Designing an antibody Fv against a DUF2285 protein

The target is a DUF2285 domain-containing protein from Sphingomonadaceae: MRIKMSEVMDVAPGVGTSVTDYDRRHLALYAALLDADAAQTCWREAAATLMHLDPSNEKAEVCWKSHLERARWIVGDGLADAVAMFGSGSASSA

The starting Fv, numbered sequentially along each chain: VH: EVQLQQSGPELVKPGASVKMSCKASGYTSKSKTIHWVKQKPGQGLEWIGFIYIDTGVAKYNEKFKGKATLTSDKSSSTAYMELSSLTSKDSAVYYCARFKGGKGTRSYWGQGTTLTVSS VL: DVLMTQTPLSLPVSLGDQASISCRSSQSLVNSNGNNNLEWYLQKPGQSPKLLIYKASNLASGVPDRFSGSGSGTDFTLKISRVEAEDLGVYYCFQANENTVTFGGGTKLEIK

Structure prediction before any mutation:
């Protein structure tokens, strides 16, 4: 899966209260990060292959950590907001 | 249920640093966020920043960069805030909080830590 | 940065009166779903803040139905239909976006 590198922030945006437009634009990345985490892929490999980061760069681990934390929030505390943002939008247009 | 227990009051001299703590319990999700909020006596609420306890990833209000440093200890589920180069302007009650998530209809706040900076 | 302006700063009332508090944001608080990401908090004397209303109009857990919220975009209102003694304190509006959390300046509800 190829993710637009120009839009990936050094630290994932969002302050933990609701789903954001950044989250919407990066759902594919979040899903890939969660899948890699479940498969016990090491963070260096996930960062390099999914986020196109240089794992030797000290900022790469922070970038990977923050996006994984955001992905975990989306499927946990943020799930109701995420379903409302993406699932109900097409249904509610009726 | 989420509970946030803050460290006790601090009395410090100008120019010093102080480190206060917020111990979190009762989280049911993998993502444990703690926000920090300042309230000067008789004044409103001001957001400092937040931290993910499990990874130590932090984000700051630009106003508090260089003043506040957020850290965490995953094993004790504790968030820390260090305030440096203290002046009387730093005297306040400092709260840690978990704001409402998508599922919940509650926010959770610690009891506050009173910091007094006195010469 | 998002600025949050509350009016009035102080609101003296008699018990049983209706109270109305306004909050204006410098930017729209509507997300791509059409939800208004605006919350209201009450801080009673000597206590930590407590959530009253989320998404502009939804009551938080345990909040009595004499409280209501309305508004959209940049202009929001909190109403109390019949003020009771336990409603006294400072009310704050609140937003959280991708980058920052902002509280309004507060409105002190007090008895005449």
């Amino acid at each position: 899966m190829r993710i637009k590198m120009s839009e990936v922030m050094d630290v994932a945006p969002g302050v933990g209260t609701s789903v954001t437009d950044y989250d919407r634009r990066h759902l594919a990345l979040y899903a890939a990060l969660l899948d890699a985490d479940a498969a016990q892929t090491c963070w260096r490999e996930a960062a390099a292959t999914l986020m196109h980061l240089d794992p030797s760069n000290e900022k790469a681990e922070v970038c990977w950590k923050s996006h994984l934390e955001r992905a975990r929030w989306i499927v946990g505390d943020g799930l109701a907001d995420a379903v409302a943002m993406f699932g109900s939008g097409s249904a509610s247009s009726a | 249920e989420v509970q946030l227990q803050q460290s006790g009051p601090e009395l410090v001299k100008p120019g010093a640093s102080v480190k206060m703590s917020c111990k979190a319990s009762g989280y049911t999700s993998k993502s444990k966020t703690i926000h920090w909020v300042k309230q000067k006596p008789g004044q409103g609420l001001e957001w400092i920043g937040f931290i993910y306890i499990d990874t130590g990833v932090a984000k700051y209000n630009e106003k508090f960069k260089g003043k506040a440093t957020l850290t965490s200890d995953k094993s004790s589920s504790t968030a820390y805030m260090e305030l440096s180069s203290l002046t009387s302007k730093d005297s306040a009650v400092y709260y840690c909080a978990r704001f409402k998530g998508g599922k919940g209809t509650r926010s959770y706040w610690g009891q506050g830590t009173t910091l007094t900076v006195s010469s | 940065d998002v600025l949050m302006t509350q009016t009035p700063l102080s609101l003296p009332v008699s018990l049983g009166d209706q109270a109305s508090i306004s909050c204006r944001s410098s930017q729209s608080l509507v997300n791509s779903n059409g939800n208004n990401n605006l919350e209201w908090y009450l801080q009673k004397p000597g206590q930590s803040p407590k959530l009253l209303i989320y998404k502009a109009s939804n009551l938080a857990s345990g909040v009595p139905d004499r409280f209501s919220g309305s508004g959209s975009g940049t202009d929001f209102t909190l109403k109390i239909s019949r003020v009771e003694a336990e409603d006294l304190g400072v009310y704050y509006c609140f937003q959280a976006n991708e980058n920052t959390v902002t509280f309004g300046g507060g409105t002190k509800l007090e008895i005449k």

Every structure and outcome here is a computed prediction, with no affinity measurement behind it.

1. What happens with heavy-chain T55N + light-chain S32Y + N33D? The design scores far below the starting Fv, our first template. Heavy-chain T55 hydrogen-bonds to target E69, while light-chain S32 and N33 bond to target D21 and the A84 backbone. After the swaps, the complex cannot be modelled reliably. A bulky tyrosine or another acid may suit this acidic surface poorly.

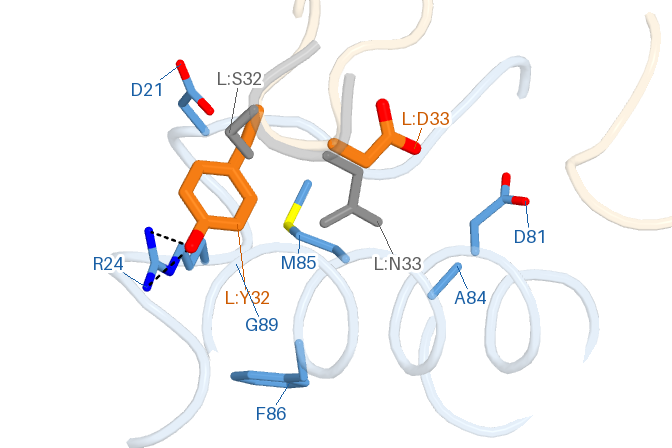
Light-chain S32Y + N33D near target D21, A84 and M85, with old side chains gray, new ones orange and the target blue. These views use one predicted model apiece and draw its polar contacts as dashes; the discussion ignores those that don't recur across predictions.

2. How does heavy-chain G101K + light-chain K55S fare? It ranks far worse. Heavy-chain G101 only grazes target T17 and D77, and light-chain K55 forms a salt bridge with target D81. The new design finds no dependable placement. Serine cannot pair charges as lysine does, and the loop may lack room for a long side chain at 101.

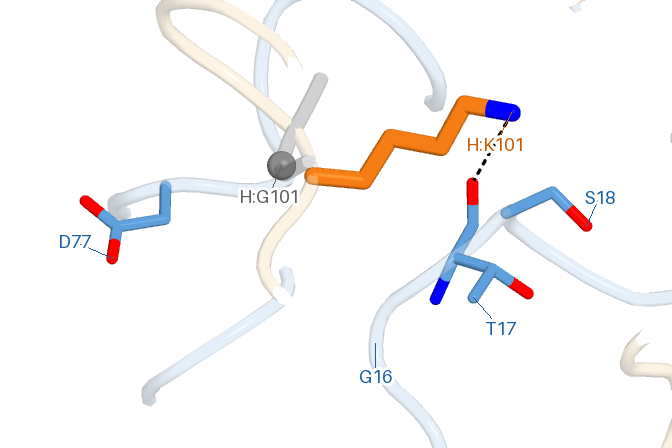
Heavy-chain G101K near target T17 and D77.

3. What about heavy-chain S29L + V57I + light-chain K55N? This is a far poorer predicted binder. In the template, heavy-chain S29 skims target D77 and V57 rests against target K65 and S66. The light-chain swap again removes the charge facing target D81, a possible shared cost, but the new pose is too uncertain to assign blame.

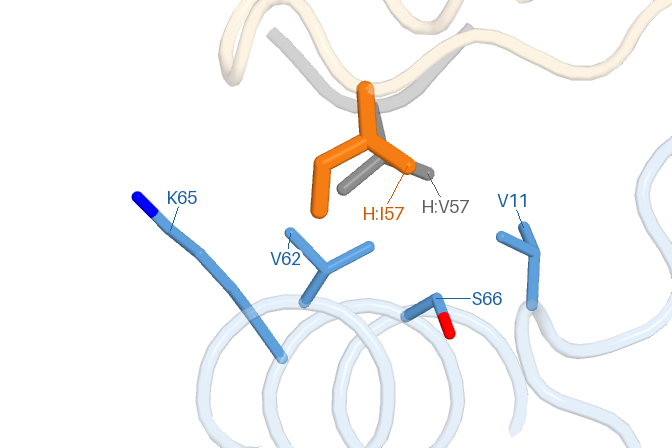
Heavy-chain V57I beside target K65 and S66.

4. Where does heavy-chain F50L + light-chain A96G land? It scores above the template and replaces it. Leucine keeps phenylalanine's hydrophobic contact with target V15, while glycine gives up alanine's contact with target T17 and just brushes G16. Heavy-chain K59 now reaches target V11 and V15, and light-chain N37 bonds to target S18, although heavy-chain H35 leaves V15 and K103 loses its backbone bond to target D77. The smaller residues may let this target loop settle differently.

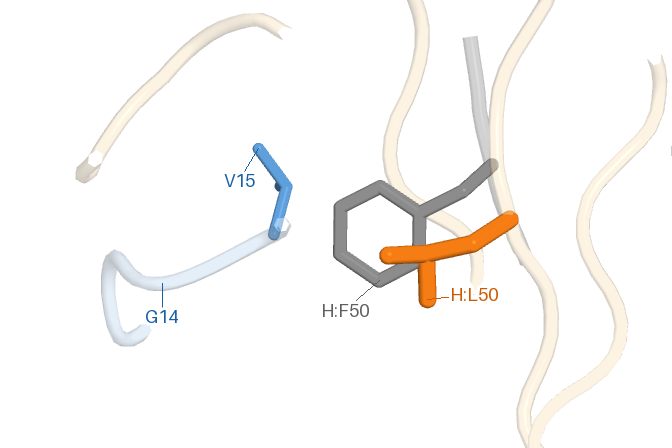
Heavy-chain F50L beside target G14 and V15.

5. What comes of heavy-chain Y52I + K59Y + K100R? Predicted binding is far weaker. Heavy-chain Y52 lies against target E69, K100 is at the edge of target T17, and K59 bonds to the backbone of target A12 and G14. No trustworthy pose emerges. Tyrosine probably cannot mimic a flexible lysine reaching backbone carbonyls, though the other swaps may matter too.

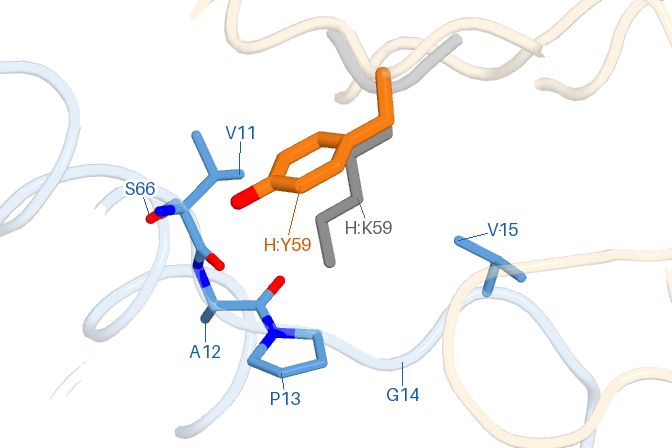
Heavy-chain K59Y, laid onto the earlier pose, near target V11, A12, G14 and V15.

6. How does heavy-chain D54M + light-chain N33Y + N97D compare? It scores far below the template. Heavy-chain D54 has only slight contact with target E69 and R72. Light-chain N33 bonds to target A84, M85 and S88, and N97 pairs backbone to backbone with target V15. The new arrangement is unresolved, but an aromatic ring could be too large where asparagine fits.

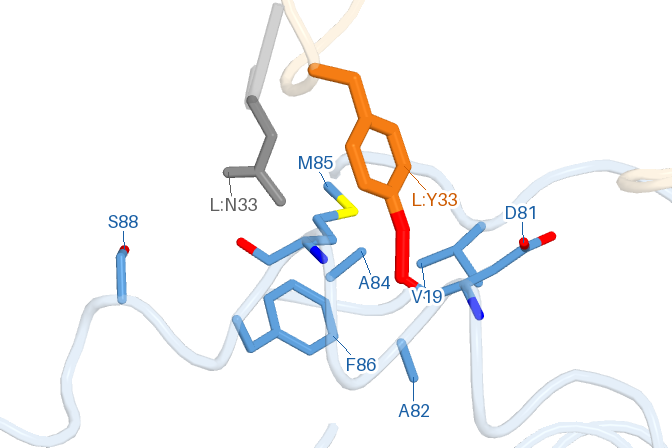
Light-chain N33Y near target A84, M85 and S88.

7. And heavy-chain Y52H + D54E + G101W? The design ranks far worse, with no reliable docking. Histidine shrinks the ring that meets target E69, glutamate lengthens an acid near that same residue, and tryptophan replaces a glycine that skims target D77. Like lysine in design 2, tryptophan may crowd position 101, though neither is tested alone.

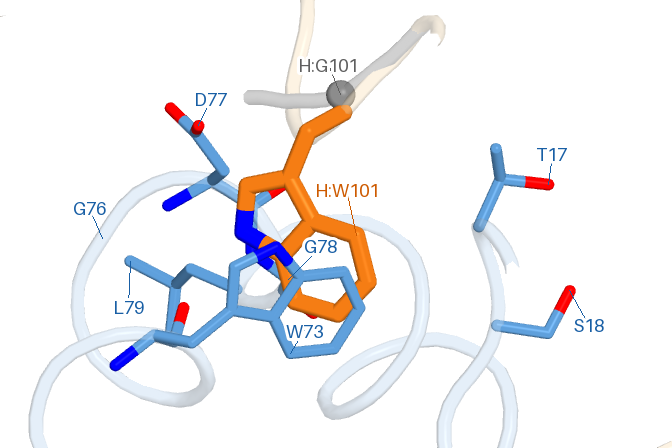
Heavy-chain G101W, laid onto the earlier pose, near target T17, W73 and D77.

8. What does heavy-chain R98E + G102R do? It makes a far poorer predicted binder. Both original residues hold target D77, R98 through a salt bridge and G102 through its backbone. The model no longer settles on a pose. Glutamate would plausibly repel D77, and a long arginine next to that residue evidently does not compensate.

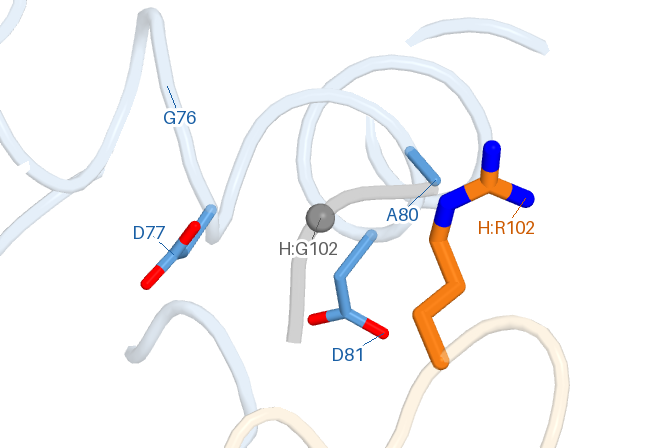
Heavy-chain G102R, laid onto the earlier pose, near target D77 and D81.

9. What follows from heavy-chain K30T + S31A? Predicted binding is weaker. Threonine meets target R72 more closely than lysine does, and alanine adds R72 to serine's contact with target W73. Heavy-chain T55 gains a backbone bond to target K65, while K59 loses touch with target V15. These contacts, mostly gains, do not explain the decline.

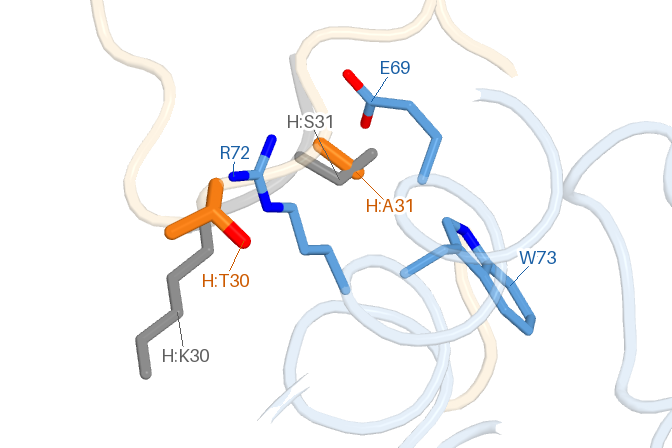
Heavy-chain K30T + S31A beside target R72 and W73.

10. How about heavy-chain T33N + L50F + light-chain G96A? It ranks far worse, and its placement is uncertain. The last two swaps restore the starting residues facing target V15 and T17, so this is simply the starting Fv with heavy-chain T33N. Threonine there grazes target W73, and the more polar asparagine may be a poor neighbour for that ring.

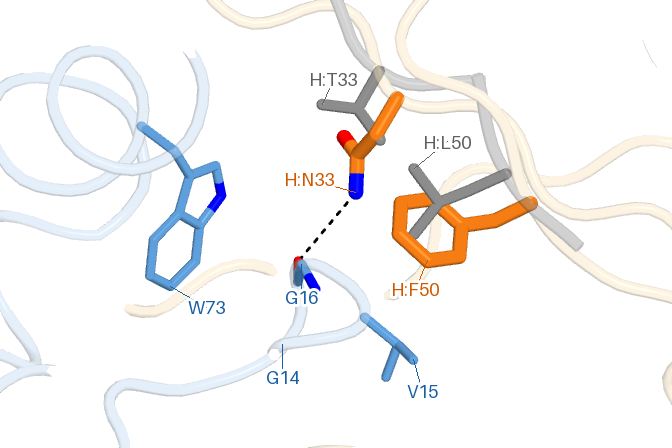
Heavy-chain T33N + L50F near target V15 and W73.

11. Where does heavy-chain R98H + light-chain N97L rank? Far below the template, with no credible pose. Histidine, mostly neutral, is unlikely to keep arginine's salt bridge to target D77. Light-chain N97 meets target V15 through its backbone, so leucine could interfere indirectly by reshaping the loop. The pair does not tell us which swap matters.

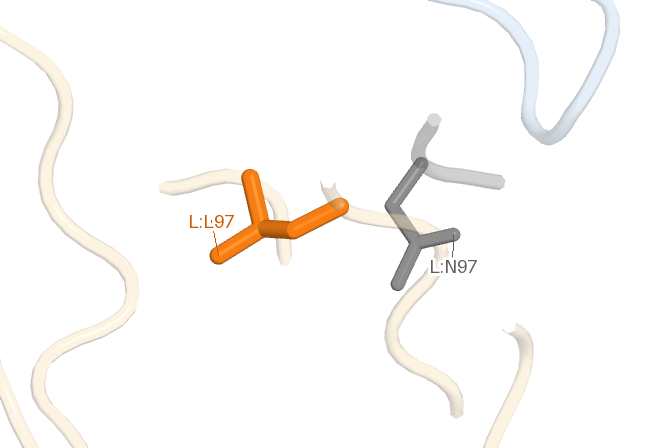
Light-chain N97L, with no target residue close enough to draw.

12. What is the effect of heavy-chain L50F + K100R + light-chain V30L? Predicted binding is far weaker. Phenylalanine still touches target V15, arginine gains a bond to the target T17 backbone, and light-chain position 30 makes no lasting contact either way. Heavy-chain H35 and K103 recover their starting contacts, but light-chain E39 and N97 lose bonds to target T17 and V15, and heavy-chain K59 leaves V15. This partly reverses design 4, hinting that leucine at 50 seats the target loop better.

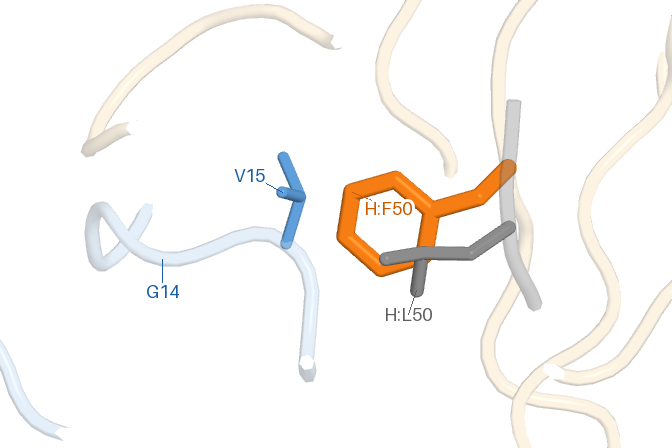
Heavy-chain L50F next to target G14 and V15.

13. What happens with heavy-chain R98H + K100R + G102S? The design ranks better and becomes the template. R100 lies along target T17, bonding to its backbone and side chain. S102 trades glycine's bond to target D77 for contact with target W73 and a bond to the I74 backbone. The salt bridges from heavy-chain 98 to D77 and light-chain K55 to target D81 both disappear, so neither seems indispensable. R98H and K100R also occur in lower-ranked designs, suggesting that their value depends on the accompanying swaps.

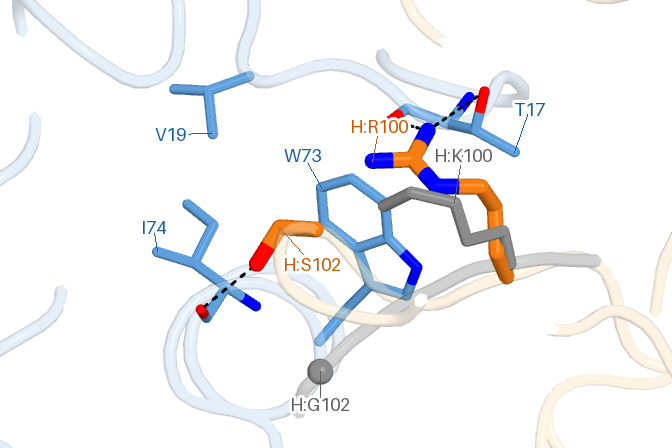
Heavy-chain K100R + G102S near target T17, W73 and I74, with the old binder laid onto the new pose.

14. How does heavy-chain T33I + A58T + K103P do? It is a better predicted binder, and all three swaps carry forward. Isoleucine presses against target W73, where threonine has no lasting contact. Position 58 stays clear of the target, and proline exchanges lysine's contact with target M85 for a light touch on A80. The pose shifts: heavy-chain H35 regains target V15 as W47 and K59 leave it, and R100 no longer lies along target T17. A hydrophobic partner for W73 would fit both this result and design 10, though the swaps share the credit.

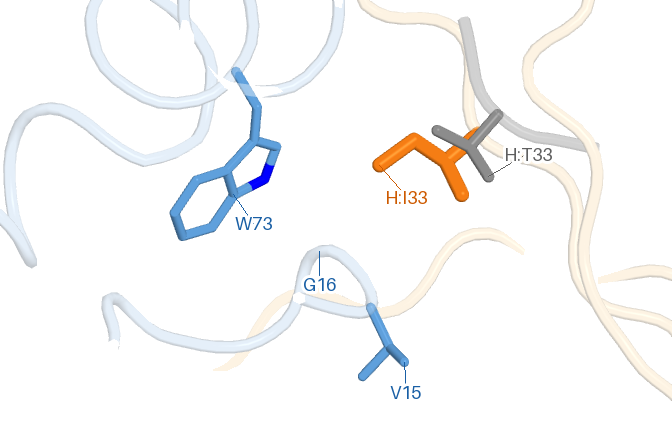
Heavy-chain T33I near target V15 and W73.

15. What do we get from light-chain S32N + N33I + L38F? It scores about level, so the template stays. Isoleucine broadens asparagine's contact with target M85 to include V19, T20, D21 and F86. Meanwhile, the new N32 touches target D21 without serine's hydrogen bonds to D21 and R24, and position 38 remains out of contact. Added hydrophobic contact may simply offset the lost bonds.

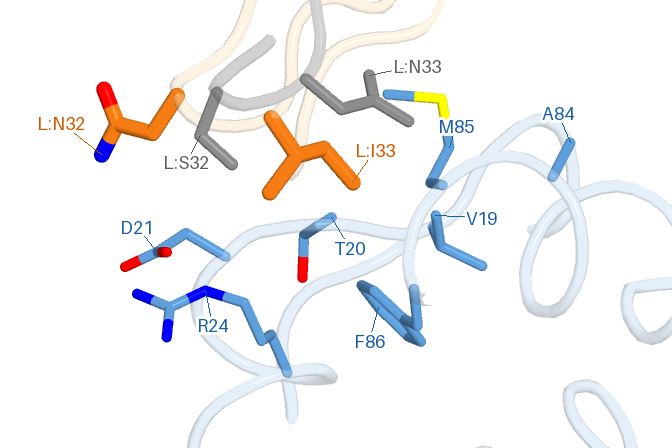
Light-chain S32N + N33I near target D21, R24, M85 and F86.

The best overall is design 14, which has a confidently modelled interface and ranks far better than the start. It carries heavy-chain T33I + F50L + A58T + R98H + K100R + G102S + K103P and light-chain A96G.

Its sequence: VH: EVQLQQSGPELVKPGASVKMSCKASGYTSKSKIIHWVKQKPGQGLEWIGLIYIDTGVTKYNEKFKGKATLTSDKSSSTAYMELSSLTSKDSAVYYCAHFRGSPGTRSYWGQGTTLTVSS VL: DVLMTQTPLSLPVSLGDQASISCRSSQSLVNSNGNNNLEWYLQKPGQSPKLLIYKASNLASGVPDRFSGSGSGTDFTLKISRVEAEDLGVYYCFQGNENTVTFGGGTKLEIK

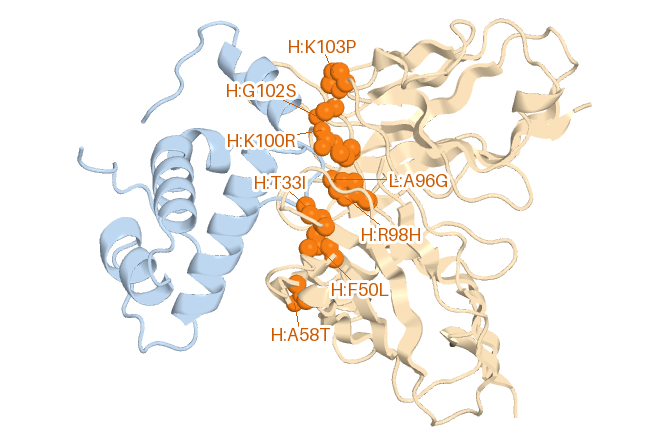
The final complex, with the target pale blue, the binder pale orange and side chains that differ from the start as orange spheres.

So what does this target want? The predictions favor a close fit around its loop from A12 to T17. Target V15 takes hydrophobic contact from heavy-chain L50 and light-chain V101, and target T17 takes aromatic contact from heavy-chain F99 and light-chain F94. Heavy-chain H35 and K59 and light-chain G96 and E98 hydrogen-bond to the loop.

Along the target's helices, the predictions favor a hydrophobic heavy-chain I33 against W73, with heavy-chain Y52, T55 and V57 covering K65, S66 and E69. The target's acids have hydrogen-bond donors or positive charges as partners: heavy-chain H98 for D77, light-chain S32 for D21 and light-chain K55 for D81, the last a salt bridge that returns in the final pose.

The predictions argue against bulky residues at heavy-chain 101 and 102, an acid at heavy-chain 98, asparagine at heavy-chain 33, a return to phenylalanine at heavy-chain 50, and serine or asparagine at light-chain 55. These cautions are inferred from combined swaps, and extra contacts alone do not ensure stronger predicted binding.